# Mutating a nanobody against Immunity protein 8

The target is Immunity protein 8 of a polymorphic toxin system, from the Bacteroidota/Chlorobiota group.

Target sequence: MKKPELKYLISTELDEGELPENPDNCSVFIEANIGLEAEEGSDIFSFHVVTPSFLENDDKPRWGRGYLIIDYFSWELVEKSIQKLLRHCNGKNWDEISTQLSKELHWEFDNYKENEG

Starting nanobody, numbered sequentially along the chain: QVQLQESGGGLVQAGESLRLSCAASGGTDGIFAMGWFRQAPGKEREFVASIWGFAGSPYAMDFVKGRFTISRDNSKNTLYLQMNSLKPEDTAVYYCAASNVIVRELLERFIKYWGQGTQVTVSS

Here is the predicted structure of the unmutated complex.
């Protein structure tokens, strides 16, 4: 069985290493670079870290995929959450692993297939 | 402001061991990875090994895997590189580096703080 491995976490919305202006009321876009353990190559998976207070203020209905809901933004908690997800996503190959990851995260190759009706 | 101070470099014979230390002073909040680069004469600086993320996972490049071991003492804010089975090609200035990005293989664009470097010379 092959294992996924985190290679980096960043936010394109934040200066490197910074916190959002209001960590207890925010929605922050995160990119996670994930590939196979001990192999080169990786894909980008993305999600939003959101706080309950942000969701209360947002009237829009939402589906839940691609959200990590935490009480306040913390790089530590974001990293721990991703690592926990990765520990449960073993498979024979990248196709199996990336399919499992895509259940929670937005895989960069989502919608790569043509829509066939 | 973080300051990084390397120590432990020197002249050794091939096959011997050396332990580098990197003491970090100042606030380390927002430092999510620390590691070592090296630069041999006439070559580009290259990444060697890191401790990264909140779990403190070690990572080392293949060219030193099995010979170099990276570790960290959080109570002393000190990063260590244990270098065993040294070869003449390990001769370089070794730099401690700290990143504010959660990243396994450090790239220079992710480095916020650099140390001054410590010379390691391995003679045959």
């Amino acid at each position: 069985m092959k294992k996924p491995e985190l290679k980096y976490l960043i936010s394109t919305e934040l200066d490197e290493g910074e916190l959002p202006e209001n960590p207890d009321n925010c929605s922050v876009f995160i990119e996670a670079n994930i590939g196979l353990e001990a192999e080169e190559g990786s894909d980008i998976f993305s999600f939003h870290v959101v706080t309950p207070s942000f969701l209360e203020n947002d009237d829009k209905p939402r589906w839940g995929r691609g959200y990590l809901i935490i009480d306040y933004f913390s790089w530590e908690l974001v990293e721990k959450s991703i690592q926990k997800l990765l520990r449960h996503c073993n498979g024979k190959n990248w196709d199996e692993i990336s399919t499992q990851l895509s259940k929670e995260l937005h895989w960069e190759f989502d919608n790569y297939k043509e829509n066939e009706g | 402001q973080v300051q990084l101070q390397e120590s432990g470099g020197g002249l050794v014979q091939a096959g011997e061991s050396l332990r580098l230390s990197c003491a970090a002073s100042g606030g380390t909040d927002g430092i999510f990875a620390m590691g070592w680069f090296r630069q041999a004469p006439g070559k580009e600086r290259e990444f060697v090994a890191s401790i990264w993320g909140f779990a403190g996972s070690p990572y080392a490049m293949d060219f030193v895997k099995g010979r170099f071991t990276i570790s960290r003492d959080n109570s002393k804010n000190t990063l260590y590189l244990q270098m065993n089975s040294l070869k003449p090609e390990d001769t370089a200035v070794y730099y401690c580096a700290a990143s504010n990005v959660i990243v396994r293989e450090l790239l220079e664009r992710f480095i916020k703080y650099w140390g001054q470097g410590t010379q390691v010379t391995v003679s045959s």

All structures and binding effects here are computed predictions, not measurements.

## F54L

With F54L, the nanobody's predicted grip on the target loosens sharply. In CDR2, F54 rests against the target's helical residues W75, E76 and E79. Leucine keeps the backbone hydrogen bond to E79 but trades W75 for K80, while the binder's F32 and N100 lose some contact with the target's E16–G17 loop. Losing the ring against W75 probably matters. The starting design remains the parent sequence, the best so far and the basis for the next candidate.

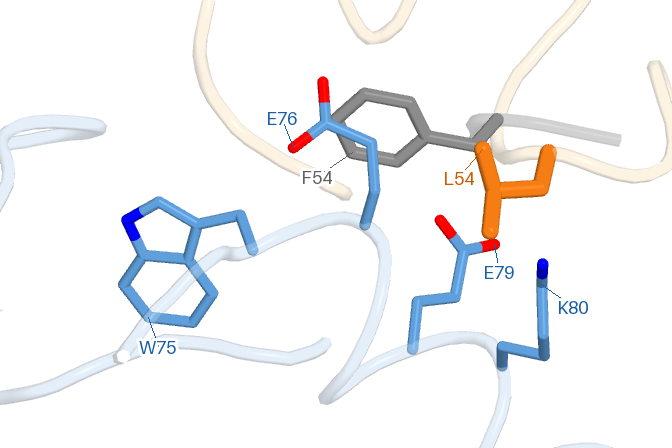
F54L beside target W75, E76, E79 and K80, with the old side chain gray, the new one orange and target residues blue. Here and below, any dashes link polar atoms that lie close in one sampled model; the description keeps to bonds found in a majority of the models.

## W52I

Given W52I, the candidate is expected to bind far more weakly than the parent sequence. W52, also in CDR2, lies against L6 on a target strand. With isoleucine, the complex cannot be placed reliably, perhaps because a small branched side chain cannot replace tryptophan's broad surface. The mutation is dropped.

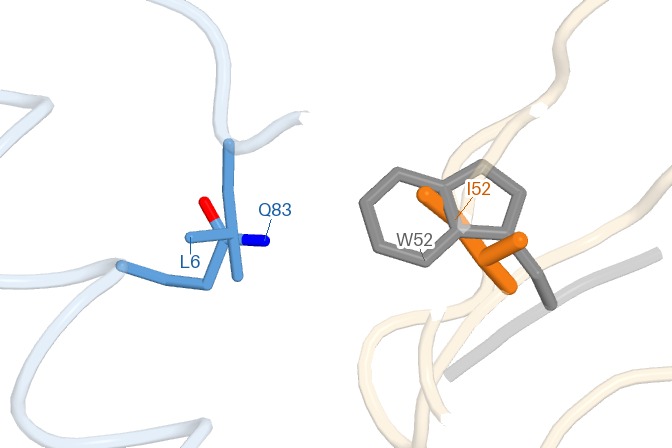
W52I near target L6 and Q83.

## G53K

The G53K change is predicted to hurt binding badly, and is discarded. The binder's G53 only grazes target E79. Lysine might seem a natural partner for that acid, yet no dependable binding arrangement emerges. There may be no room for a side chain, or CDR2 may need glycine's backbone flexibility.

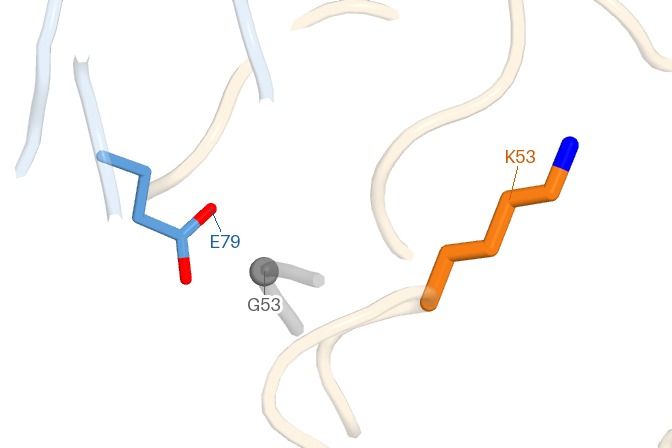
G53K laid onto the parent's pose, beside target E79.

## W52L

The W52L candidate is modelled to bind less tightly than the parent sequence, which stays. Leucine still meets target L6, but contacts shift elsewhere. The binder's A55 backbone gains a hydrogen bond to target E79 and its F110 reaches E16, while its N100 loosens its hold on the E16–G17 loop. Leucine seems an incomplete substitute for the large ring.

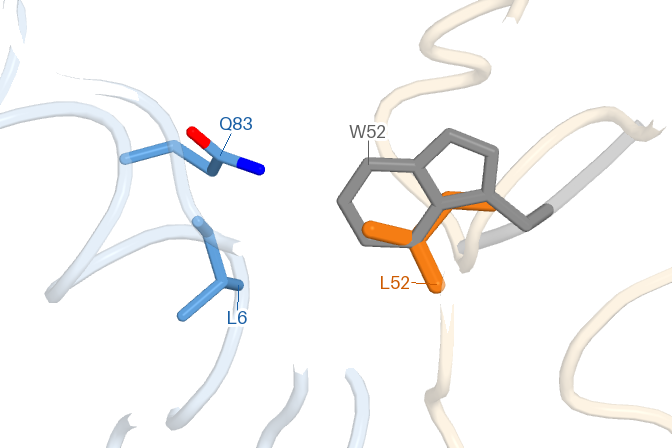
W52L near target L6 and Q83.

## N100H

The predicted grip tightens with N100H, and this candidate becomes the parent sequence. In CDR3, N100 touches target E16 and G17 and hydrogen-bonds to their backbone. Histidine stays against both without those bonds, and the binder's F32 loses touch with G17. These losses do not explain the gain, though a compact ring may fit the loop's surface better.

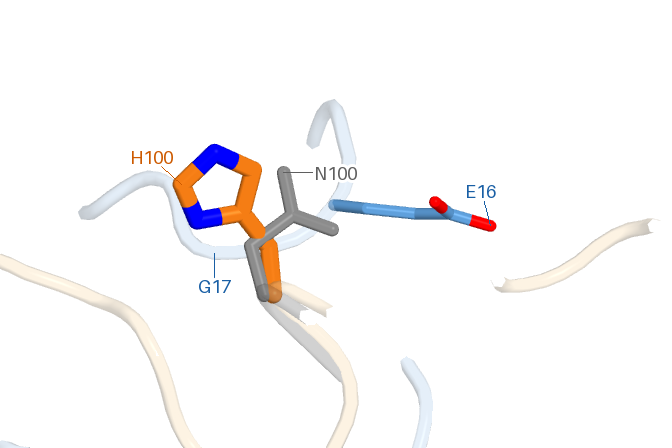
N100H beside target E16 and G17.

## W52L

Given W52L, now alongside H100, the candidate is expected to fall far short of the parent sequence. Tryptophan's contact with target L6 gives way to a complex with no trustworthy arrangement. Leucine is thus disfavored in both backgrounds, though by different margins, and W52 is kept.

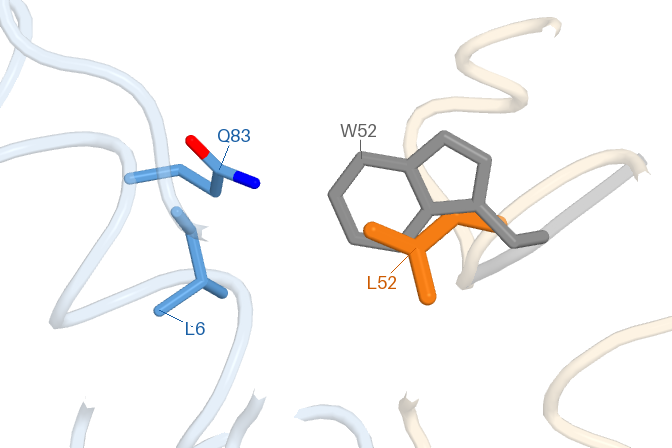
W52L near target L6 and Q83.

## I102Y

The I102Y change greatly hurts computed binding and is set aside. I102 in CDR3 forms a backbone hydrogen bond with target L9, and its side chain sits among L9, W75 and E79, where strand meets helix. With tyrosine the binder finds no convincing placement, suggesting that this space is too tight for an aromatic ring.

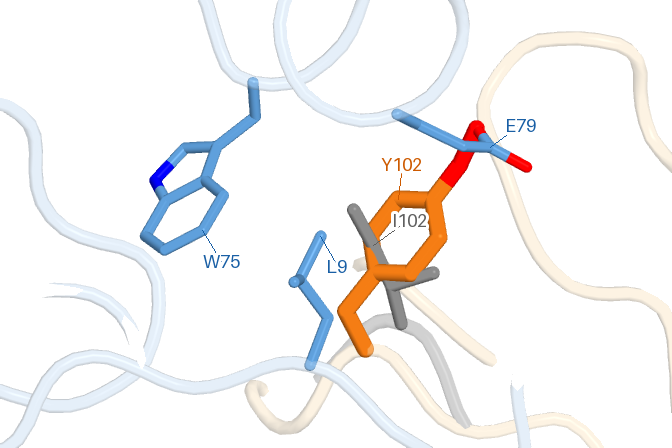
I102Y among target L9, W75 and E79.

## F110L

The F110L candidate is predicted to bind less tightly than the parent sequence, so F110 stays. This CDR3 residue only brushes target Y8 and E16. Leucine keeps just the faint touch on E16, and the binder's R104 stops packing against target E5. The ring may help hold CDR3 in shape, which would make it more important than its light contacts imply.

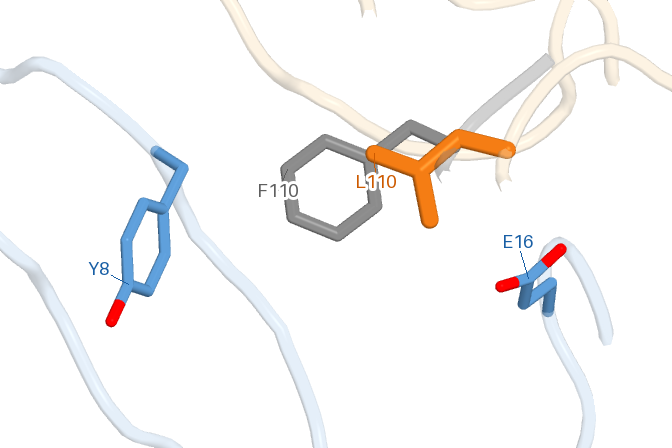
F110L near target Y8 and E16.

## R104N

With R104N, the modelled grip tightens, and the mutation joins N100H in the parent sequence. R104 in CDR3 forms a salt bridge with target E5, but also brings its positive charge close to target K7. Asparagine keeps the backbone hydrogen bond and packing with K7, and hydrogen-bonds to E5 and the backbone of L6. Relief from repulsion, together with these new bonds, plausibly outweighs the lost salt bridge.

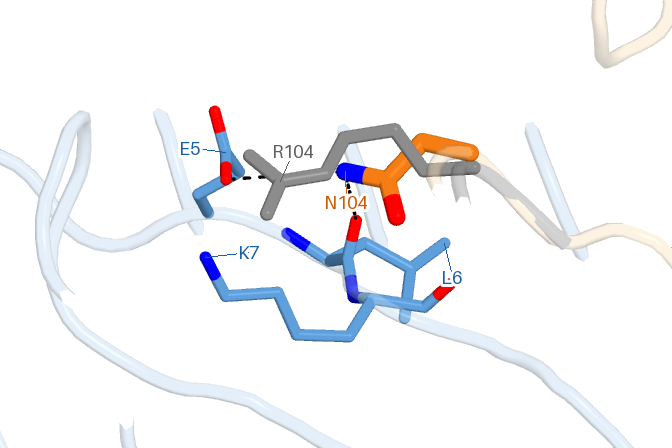
R104N beside target E5, L6 and K7.

## W52M

Given W52M, the candidate is expected to fall short of the parent sequence, and is not kept. Methionine touches target L6 just as tryptophan does, so the contacts alone do not explain the drop. As with isoleucine and leucine, hydrophobicity without a broad ring appears insufficient.

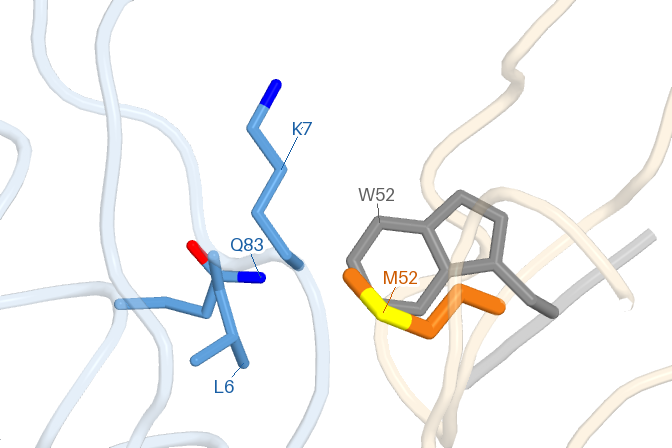
W52M near target L6, K7 and Q83.

## I102F

The I102F change is predicted to hurt binding severely, so I102 stays. Phenylalanine retains the contacts with target L9, W75 and E79, but the binder's N104 loses its hydrogen bond to the L6 backbone and its packing against K7. The ring may push CDR3 out of position along the strand, consistent with the crowding inferred for tyrosine.

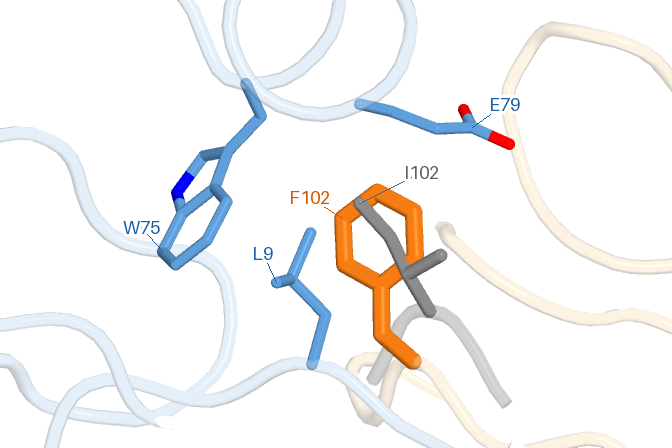
I102F among target L9, W75 and E79.

## H100Y

The H100Y candidate is computed to bind much less tightly than the parent sequence, which keeps H100. Both rings lie against target E16 and G17, leaving the difference unexplained by contacts. Tyrosine may simply be too long for a spot that accommodates asparagine and histidine.

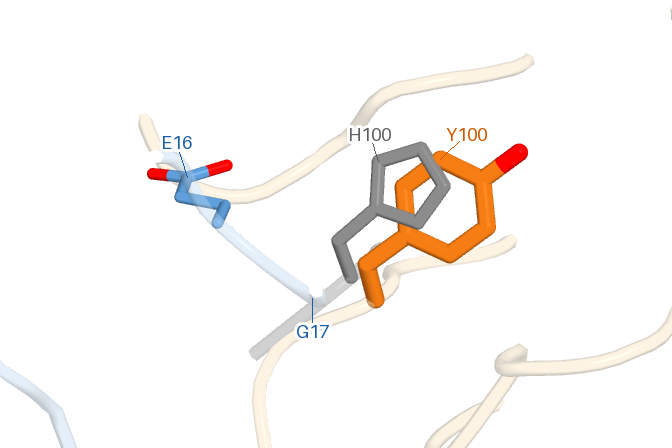
H100Y beside target E16 and G17.

## V101L

The predicted grip loosens greatly with V101L, and the mutation is dropped. Valine and leucine at this CDR3 position both touch target E16. However, the binder's N104 loses its bond to the target's L6 backbone, and its F110 comes away from target Y8. Valine's shorter, beta-branched side chain may better support the extended stretch of CDR3 beside the target strand.

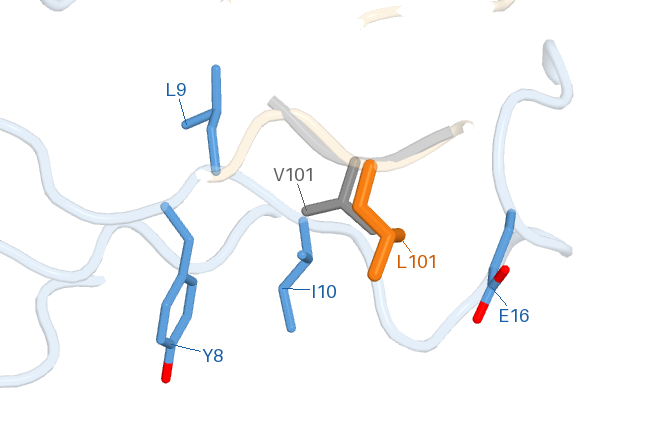
V101L near target Y8, L9, I10 and E16.

## F54H

Given F54H, the candidate is expected to bind more weakly than the parent sequence, so F54 remains. Histidine keeps contact with target W75 and E76 and the backbone bond to E79, but exchanges packing against E79 for another hydrogen bond to it. That bond apparently does not repay the loss of nonpolar surface.

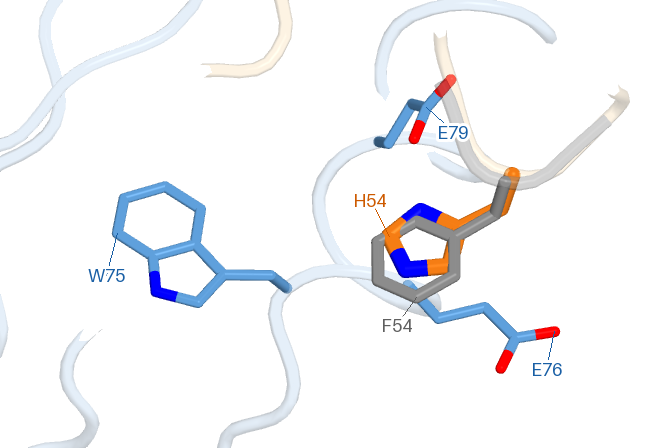
F54H beside target W75, E76 and E79.

## F110G

The F110G change does heavy damage to predicted binding and is discarded. In the current parent sequence, F110 rests on target Y8. With glycine, the complex has no reliable placement. Removing the side chain eliminates that contact and probably leaves CDR3 floppier, extending the trend seen with leucine.

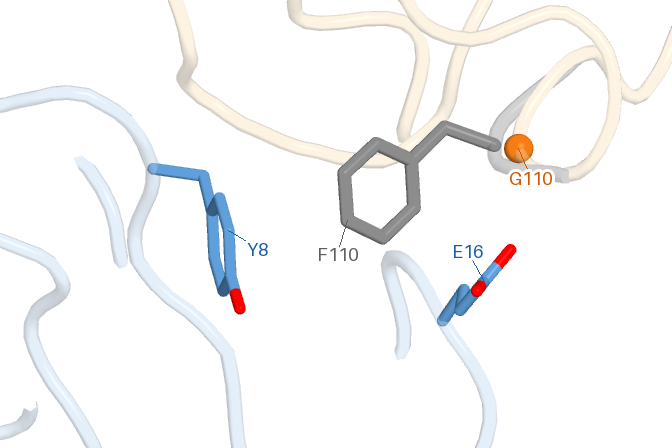
F110G laid onto the parent's pose, near target Y8 and E16.

## G53D

The G53D candidate is modelled to bind far less tightly than the parent sequence, so G53 stays. Glycine's glancing contact with target E79 gives way to an uncertain complex. Aspartate could repel E79, but positively charged lysine also fares badly here, so limited space or backbone geometry is the likelier shared cause.

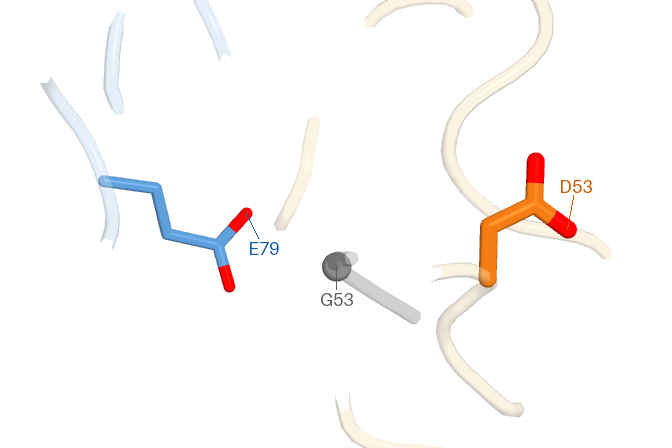
G53D laid onto the parent's pose, beside target E79.

## F54W

With F54W, the predicted grip loosens sharply, and the parent sequence is unchanged. Tryptophan gains a hydrogen bond to target E76 and touches K80, but no longer packs against W75 or E79, although the backbone bond to E79 survives. Like leucine, it gives up W75. Histidine keeps that contact and costs less, which suggests that contact with W75 matters.

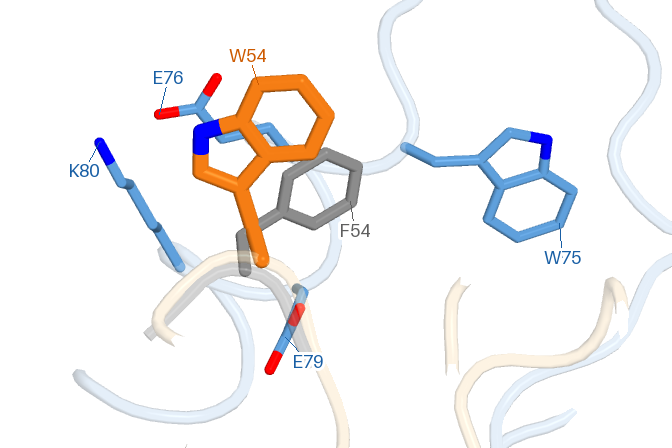
F54W beside target W75, E76, E79 and K80.

## The resulting design

The best design overall carries N100H+R104N. It is predicted to bind far better than the starting nanobody, with a confidently modelled interface.

Final sequence: QVQLQESGGGLVQAGESLRLSCAASGGTDGIFAMGWFRQAPGKEREFVASIWGFAGSPYAMDFVKGRFTISRDNSKNTLYLQMNSLKPEDTAVYYCAASHVIVNELLERFIKYWGQGTQVTVSS

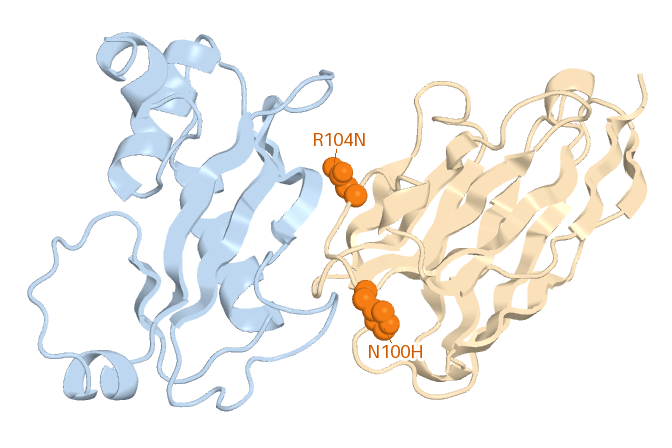
The whole final complex, with the target pale blue, the binder pale orange and the N100H and R104N side chains as orange spheres.

## What this target wants from a binder

The predictions favor a CDR3 that runs along the target's strand, with backbone hydrogen bonds from binder positions 102 and 104 to target L9 and K7. They prefer compact, beta-branched side chains at V101 and I102, and neutral, hydrogen-bonding asparagine at 104 beside the mixed charges of target E5 and K7. Histidine is the best residue tried at 100, against the target's E16–G17 loop, and phenylalanine at 110, against target Y8. The binder's V103 and F32 also touch target Y8 and W75 respectively, but are untested.

In CDR2, the predictions favor tryptophan at 52 against target L6, glycine at 53, and phenylalanine at 54 against the target's W75, E76 and E79.

They argue against replacing the binder's aromatic residues at 52, 54 or 110 with aliphatic ones, putting either charge at 53, or adding bulk beyond the favored residues at 54 and 100–102. Here, a salt bridge or an extra hydrogen bond is no guarantee of stronger predicted binding, and overall fit seems to count for more.